An arginine in a helical stretch of the bacterial 2-iminobutanoate/2-iminopropanoate deaminase was the landmark of this site, where the starting nanobody's CDR3 met both its charge and its backbone. Nothing was tested at the bench, so all structures and binding effects here are model predictions.

Target: MRTFVTQGDGLPVWDSPISHAVVVNDICYLSGQLSIDSAGRHVPGSARQEAARAFDNLFAALAAAGFAREDLTFIDIAFIDLADLPEVNALYIALFAQGRRPARTIYQAAALPYGGRIKVMGVAIRDTAGQATTQA

Starting nanobody: EVQLVESGGGLVQTGDSLRLSCAASGSISNIYSMAWFRQAPGKQRELVARVFSTGKIHYADFAKVRFTISRDTAKQTVYLQMSSLRPEDTAVYYCAVDASLYEYWGQGTQVTVSS

Structure prediction before any mutation:
Amino acid sequence: MRTFVTQGDGLPVWDSPISHAVVVNDICYLSGQLSIDSAGRHVPGSARQEAARAFDNLFAALAAAGFAREDLTFIDIAFIDLADLPEVNALYIALFAQGRRPARTIYQAAALPYGGRIKVMGVAIRDTAGQATTQA
Amino acid sequence: EVQLVESGGGLVQTGDSLRLSCAASGSISNIYSMAWFRQAPGKQRELVARVFSTGKIHYADFAKVRFTISRDTAKQTVYLQMSSLRPEDTAVYYCAVDASLYEYWGQGTQVTVSS
Repeated sequence: MRTFVTQGDGLPVWDSPISHAVVVNDICYLSGQLSIDSAGRHVPGSARQEAARAFDNLFAALAAAGFAREDLTFIDIAFIDLADLPEVNALYIALFAQGRRPARTIYQAAALPYGGRIKVMGVAIRDTAGQATTQA
Repeated sequence: EVQLVESGGGLVQTGDSLRLSCAASGSISNIYSMAWFRQAPGKQRELVARVFSTGKIHYADFAKVRFTISRDTAKQTVYLQMSSLRPEDTAVYYCAVDASLYEYWGQGTQVTVSS
């Protein structure tokens, strides 16, 4: 059974035809997040500042879906300019514990929505089973 | 700087109950979840239970029946009620809070369950 997360505390209000997250069993598929405030407005800044807000939005969506940061298994980061990678990495290193960081891909995109500098998405998997009915 | 302070650990016998508490020393904005982890000697740290700001709760399989997580959002406090304790529950229990861009961890409280 699929669960669709379309709103939650601290999440941007979207006119977009997508969910913030879709949960299937113990797997959470997260839509891409950008530097967007709770009113749905792009907040421009340095790549580090935009990444910080995008990741905070991702973590908010993750929590709304009932998943924790440590459940993040895969992270995708789109850059408008890969020269920004060192400053975003400095932020990224602090977001996840050493030795427990998710798998990651990064790339340079031709454009991002809203003219953003950074877009992040991820997949989370819970290590523990969800609620299960056991009968003899 | 905000610190998490665990309490309620100790030495108990098999079958006993314990209640762990964890409180934040200051205000934490944008809390996503509060959790208990444990680490037994020679083992990796593992989730025991997590409560999300939405009210959703997730338990590890070993904890579902015997342990109950709860919180007091006004006090930024999370509790773990442990019942029917067994020697394999012996571990350091850590409180964690996931908020905004940060993970906060306590120093841990020892729980020792004797046979």

Numbering is sequential along each chain, with no antibody scheme, and all mutations are the binder's. At the outset, the binder's CDR3 gripped that arginine, target Arg69, while CDR1 and CDR2 lay along nearby helix and loop residues.

## Candidate 1: Lys56Leu and Ile57Leu

In CDR2, Lys56 only grazed target Ala64, Ala65 and Gly66, and Ile57 had no consistent contact. In the model, the pair appeared to boost binding, and it became the running best. Leu56 remained peripheral, but Leu57 packed on target Ala132 and Gln135 and formed a backbone-to-backbone hydrogen bond with Ala132. Engaging this C-terminal tail probably helped, though neither mutation was tested alone.

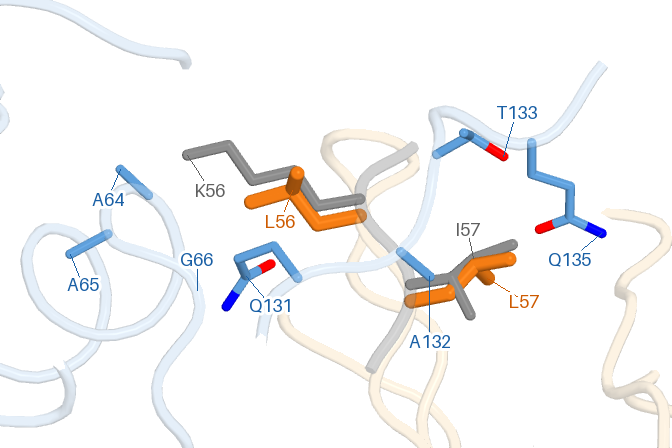
Lys56Leu and Ile57Leu near target Gly66, Ala132 and Gln135, with old side chains gray, new ones orange and target residues blue. Here and below, any dashes link polar atoms that lie close in one sampled model; the description keeps to bonds found in a majority of the models.

## Candidate 2: Tyr59Leu and Tyr102Lys

Tyr59 in CDR2 made no lasting contact, and Tyr102 in CDR3 brushed target Arg69. For predicted binding, this was a step backward, and it was dropped. Binder Lys64 gained a hydrogen bond to the target's Ala129 backbone, but Ser100 and Leu101 lost their backbone bonds to target Arg69. Placing lysine beside that positive charge may have unsettled CDR3.

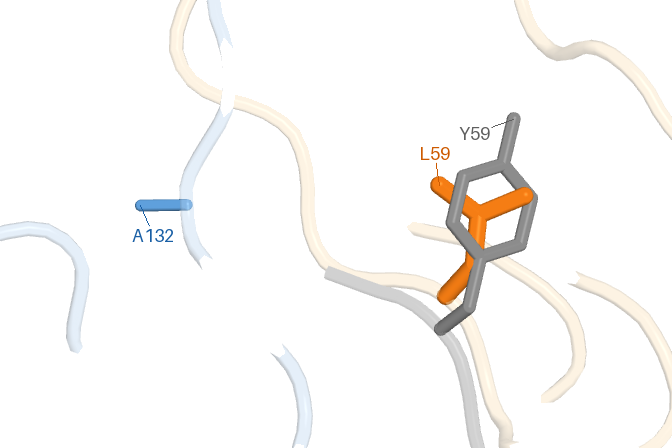
Tyr59Leu beside target Ala132.

## Candidate 3: His58Arg and Leu101Ile

His58 in CDR2 rested on target Arg126. Leu101 in CDR3 sat in a largely hydrophobic patch of target Ala52, Phe55, Asp56, Phe59 and Leu95, its backbone bonded to Arg69. The predicted call was enhanced binding, so both mutations were kept. Ile101 preserved those contacts, while Arg58 formed a salt bridge with target Asp71, hydrogen-bonded to the Gly130 backbone and packed on Gly130 and Ala132. Arginine's reach and charge offer the more visible explanation, but isoleucine may have contributed.

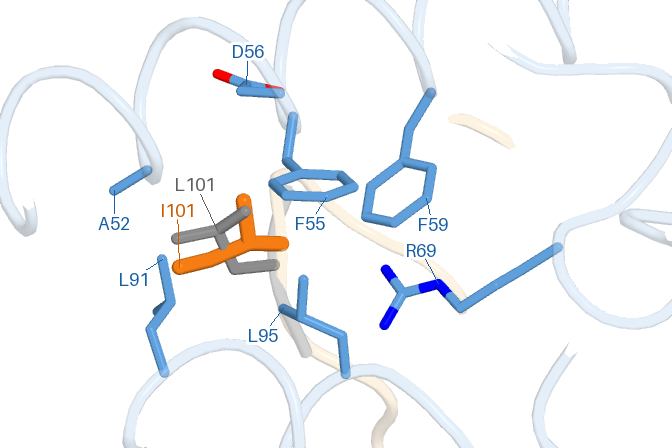
Leu101Ile among target Ala52, Phe55, Asp56, Phe59 and Leu95.

## Candidate 4: Leu56His and Ile101Asn

Leu56 now leaned on target Thr134, and Ile101 occupied the hydrophobic patch. The pair appeared to compromise modelled binding severely and was discarded. The model could not place the binder reliably, leaving no contacts to interpret. On general chemistry, a polar amide is a poor substitute for isoleucine against phenylalanine rings.

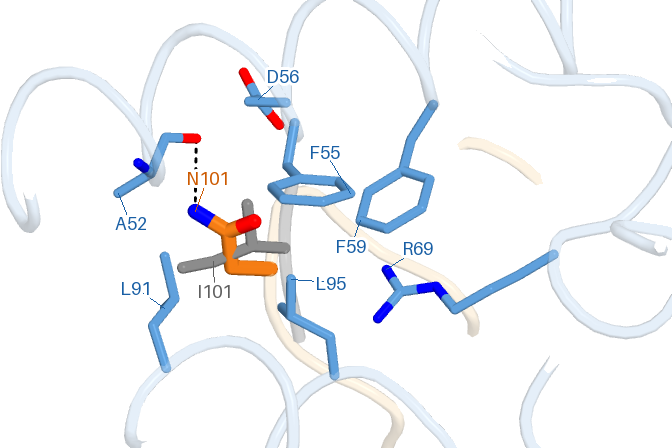
Ile101Asn with target Phe55, Phe59, Arg69 and Leu95.

## Candidate 5: Gly55Leu and Ser100Ala

Gly55 in CDR2 skimmed target Thr133 and Gln135. Ser100 in CDR3 hydrogen-bonded to target Asp56 and, through its backbone, to Arg69. Predicted binding fell below the running best, which stayed in place. Alanine kept the backbone bond but had no hydroxyl for Asp56, a plausible cost. Leu55 made only glancing contacts, and binder Arg58 came off target Gly130.

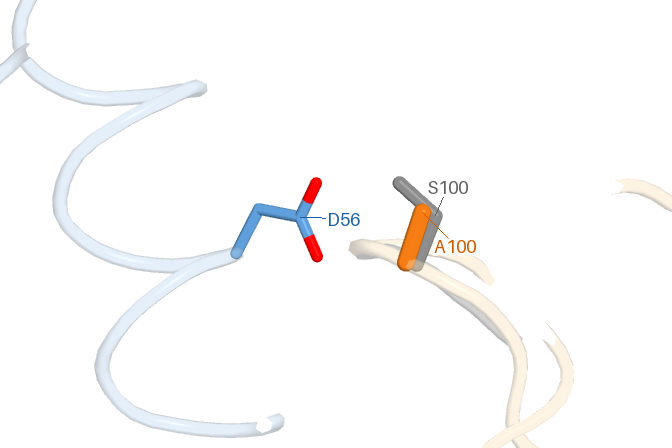
Ser100Ala beside target Asp56.

## Candidate 6: Tyr32Met and Arg50Leu

Tyr32 in CDR1 hydrogen-bonded to both the side chain and backbone of target Asp56 and packed on Phe59, Ala60 and Ala63. Arg50 in CDR2 lay on target Ala68 and paired with Glu70. The predicted call was greatly reduced binding, and neither mutation was kept. No trustworthy pose emerged. Neither replacement could supply those polar interactions, so two anchors were probably lost at once.

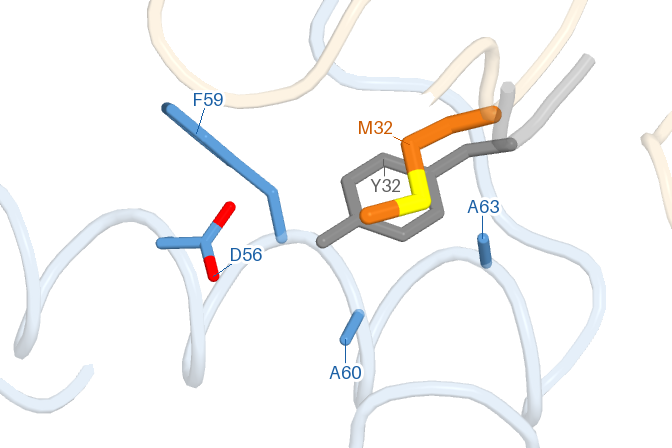
Tyr32Met with target Asp56, Phe59, Ala60 and Ala63.

## Candidate 7: Gly55Phe and Leu57Val

Gly55 sat at the fringe of the target's tail, while Leu57 now shared a backbone bond with target Thr133 and packed on Gln135. In the model, these mutations appeared to weaken binding and were set aside. The binder's Phe55 took over both contacts, and Val57 shifted to bond with target Gln131 and pack on Thr133. The tail seemed to pair in a different register, but the contacts do not explain why that was worse.

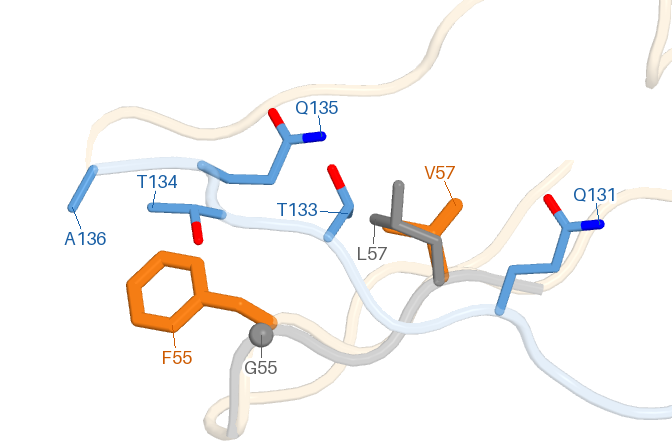
Gly55Phe and Leu57Val along target Gln131, Thr133 and Gln135.

## Candidate 8: Arg58Glu and Ile101Asn

Arg58 bridged to target Asp71 and held the tail, and Ile101 lay against target Phe55 and Phe59. In terms of predicted binding, this was a long step backward, and it went no further. The binder adopted a different pose, with Glu58 just reaching target Gln49 and Ala52, and Asn101 against Ala68, bonded to the Arg69 backbone. Charge repulsion from target Asp71 and lost hydrophobic packing could each have disfavored the original pose.

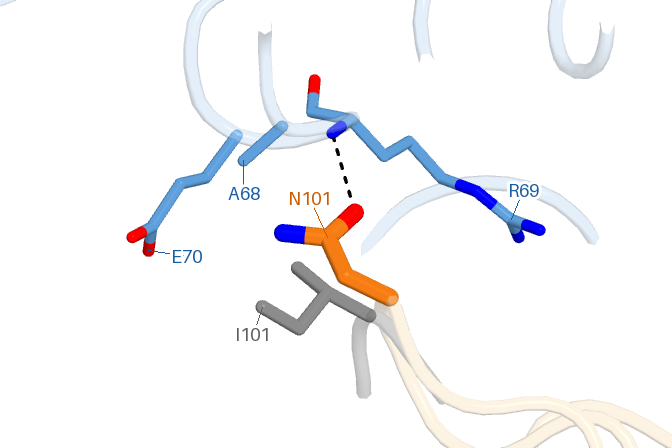
Ile101Asn near target Ala68, Arg69 and Glu70, with the old binder laid onto the new pose.

## Candidate 9: Leu57Glu and Ile101Leu

Leu57 held target Thr133 and Gln135, and Ile101 filled the hydrophobic patch. The predicted call was reduced binding, leaving the running best unchanged. Leu101 reproduced isoleucine's contacts, whereas Glu57 lost the backbone bond and packing and merely brushed the tail. That points toward the glutamate, which may prefer water to this surface.

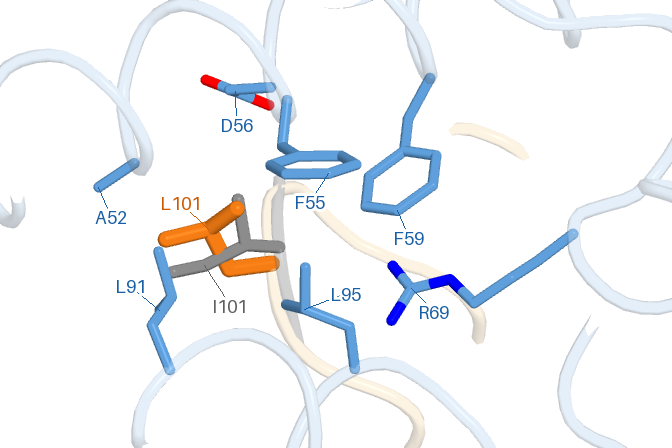
Ile101Leu among target Ala52, Phe55, Phe59 and Leu95.

## Candidate 10: Arg58Leu and Ile101Leu

Arg58 was paired with target Asp71, and Ile101 touched both phenylalanines of the patch. Modelled binding appeared to suffer badly, so the pair was rejected. Leu58 packed on target Arg126, Ala129 and Ala132 but could form no salt bridge. Leu101 kept its backbone bond yet packed only on target Ala52 and Leu95. Since Leu101 had seated fully in candidate 9, losing Arg58 may have loosened the wider interface.

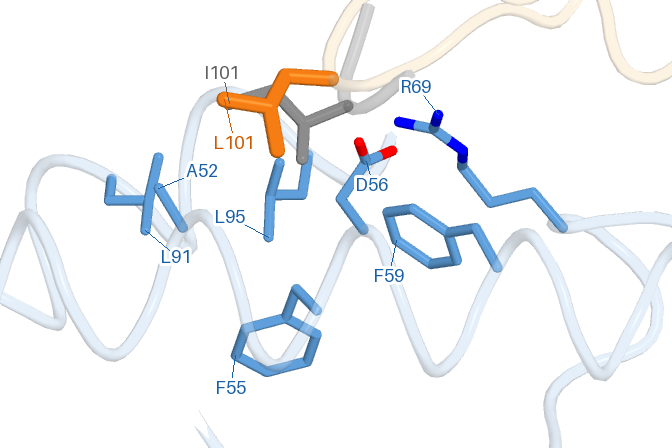
Ile101Leu with target Ala52, Phe55, Phe59 and Leu95.

## Candidate 11: Phe52Tyr and Glu103Leu

Phe52 in CDR2 packed on target Ala63, Gly66 and Phe67. Glu103 in CDR3 lay on target Arg69, close to the like-charged Glu70. For predicted binding, this was an improvement, and it became the running best. Tyr52 retained the packing and added hydrogen bonds to the backbone of target Gly66 and Phe67. Leu103 stayed on Arg69 without the unfavorable charge, although binder Asp98 now sat near Glu70. Either mutation could have helped.

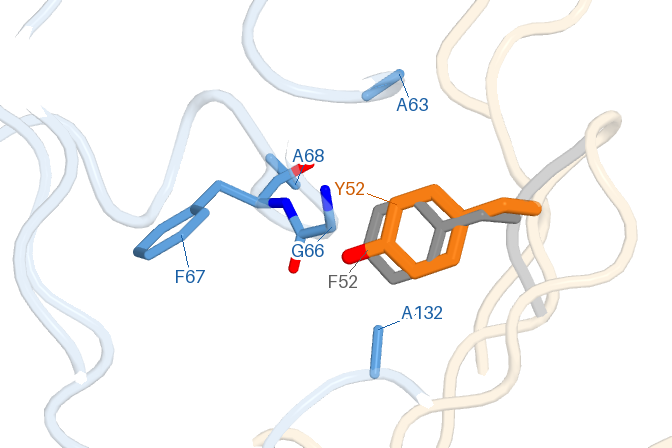
Phe52Tyr beside target Ala63, Gly66 and Phe67.

## Candidate 12: Ile101Leu and Tyr102Pro

Ile101 now packed on target Ala52, Phe55 and Asp56, and both it and Tyr102 made backbone bonds to target Arg69. The predicted call was sharply reduced binding, and the pair was discarded. Both bonds vanished, and Leu101 packed only on target Ala52 and Phe59. Proline lacks an amide hydrogen and restricts the backbone, so it probably distorted CDR3.

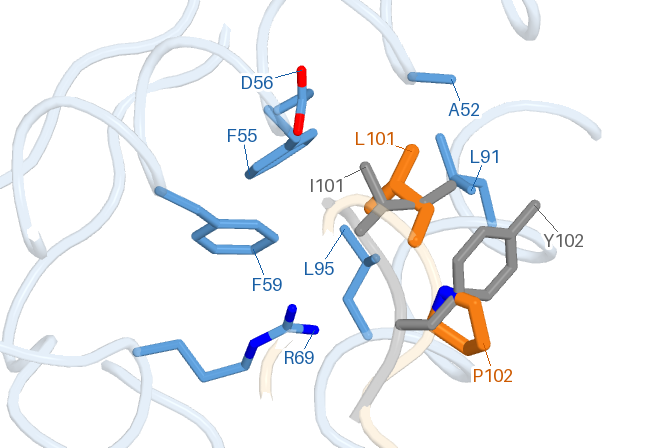
Ile101Leu and Tyr102Pro near target Ala52, Phe59 and Arg69.

## Candidate 13: Arg50Tyr and Tyr59Leu

Arg50 lay on target Ala68 and bridged to Glu70, while Tyr59 grazed target Ala129 and Gly130. In the model, the pair appeared to compromise binding and was not kept. Leu59 was just as peripheral. Tyr50 kept the packing but lost the salt bridge, and binder Tyr52 lost its bond to target Phe67. The missing positive charge was the likelier cause.

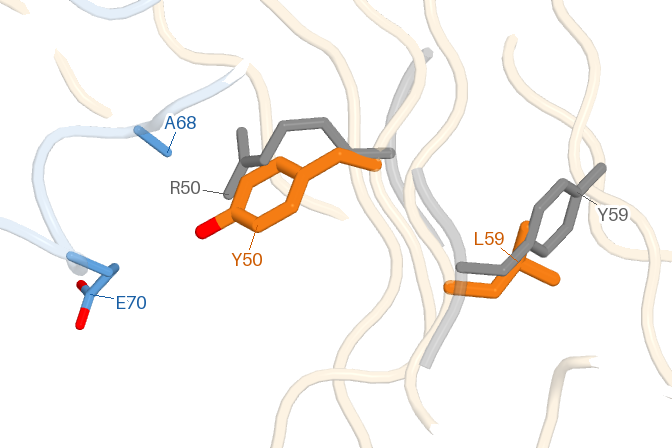
Arg50Tyr and Tyr59Leu, with target Ala68 and Glu70.

## Candidate 14: Tyr59Trp and Ile101Asn

Tyr59 had little hold on the target's tail, while Ile101 sat in the patch. Predicted binding fell far behind the running best, which was retained. Trp59 gained packing and a backbone bond with target Gly130, and Asn101 hydrogen-bonded to target Asp56. However, the hydrophobic packing at 101 disappeared, binder Tyr32 lost a bond to Asp56, and Ser100 lost its bond to target Arg69. Every candidate carrying Asn101 fared much worse, suggesting that new hydrogen bonds could not replace nonpolar contact here.

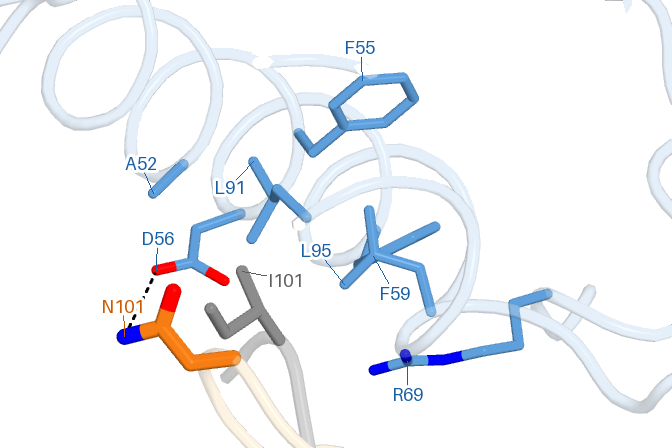
Ile101Asn with target Ala52, Phe55, Asp56 and Arg69.

## Candidate 15: Tyr52Phe and Leu56Lys

Tyr52 bonded to the backbone of target Gly66 and Phe67, and Leu56 now packed on target Ala132 and Thr133. The predicted call for restoring both starting residues was reduced binding, so neither was adopted. Phe52 packed as before without the hydrogen bonds, Lys56 left the tail, and binder Leu57 lost its bond to target Thr133. Both the hydroxyl and the leucine may have been useful.

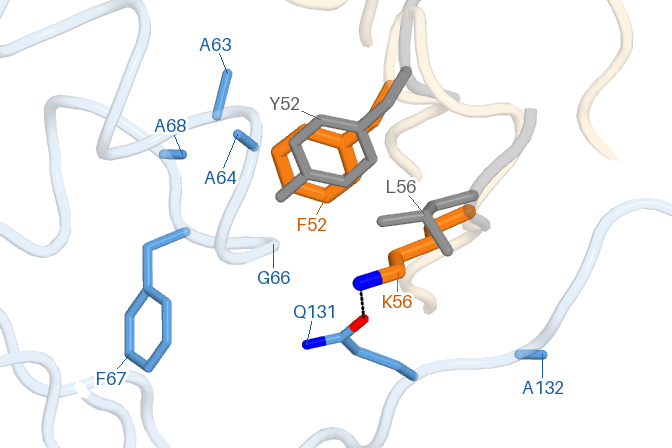
Tyr52Phe and Leu56Lys near target Ala64, Gly66, Phe67 and Ala132.

## Candidate 16: Arg50Tyr and Leu57Trp

Arg50 was paired with target Glu70, and Leu57 held target Thr133 and Gln135. Modelled binding appeared to be heavily compromised, and the pair was dropped. As in candidate 13, the salt bridge and binder Tyr52's bond to target Phe67 were lost, and here Leu103 also left target Arg69. Trp57 kept leucine's contacts, so the larger drop is not clearly explained.

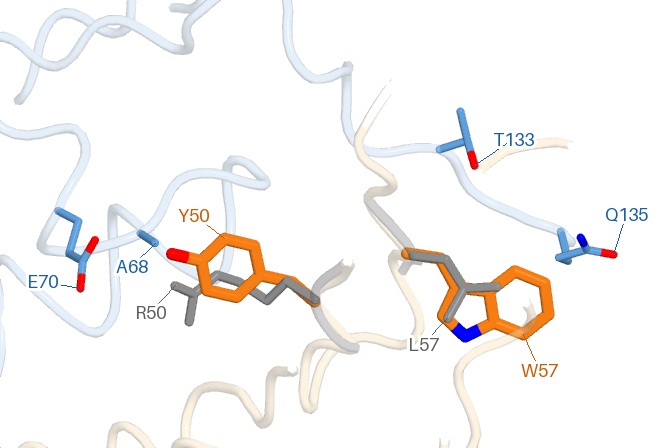
Arg50Tyr and Leu57Trp with target Ala68, Glu70, Thr133 and Gln135.

## What the predictions favor

Candidate 11 was the overall best, with a confidently modelled interface and far better predicted binding than the start. It carried Phe52Tyr, Lys56Leu, Ile57Leu, His58Arg, Leu101Ile and Glu103Leu.

Final sequence: EVQLVESGGGLVQTGDSLRLSCAASGSISNIYSMAWFRQAPGKQRELVARVYSTGLLRYADFAKVRFTISRDTAKQTVYLQMSSLRPEDTAVYYCAVDASIYLYWGQGTQVTVSS

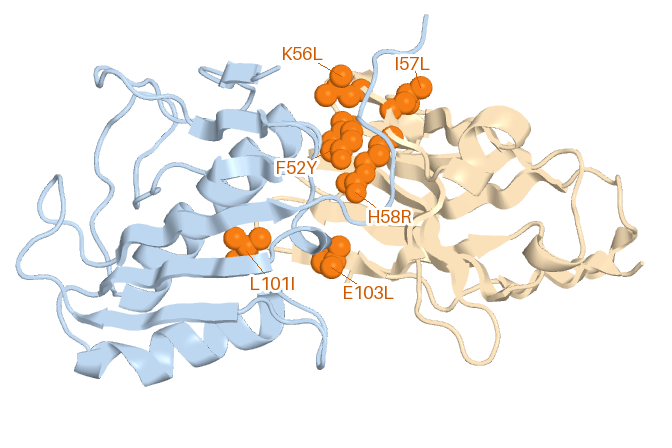
The whole final complex, with the target pale blue, the binder pale orange and side chains that differ from the start as orange spheres.

The predictions favored arginines at binder positions 50 and 58, facing target Glu70 and Asp71, and an aliphatic residue at 101, isoleucine in the best design, for the patch around target Phe55. Binder Tyr32 and Ser100 supplied hydroxyls to target Asp56, and Tyr52 offered one to the Gly66 and Phe67 backbone. Target Arg69 was held by binder Asp98, Leu103 and the backbone of residues 100 to 102. Leucines at 56 and 57 suited the target's tail, though a terminal segment may be mobile and those contacts shifted between models.

With the caveat that mutations always came in pairs, the predictions argued against removing either arginine, or placing asparagine at 101, proline or lysine at 102, bulk at 55, or an acid at 57 or 58.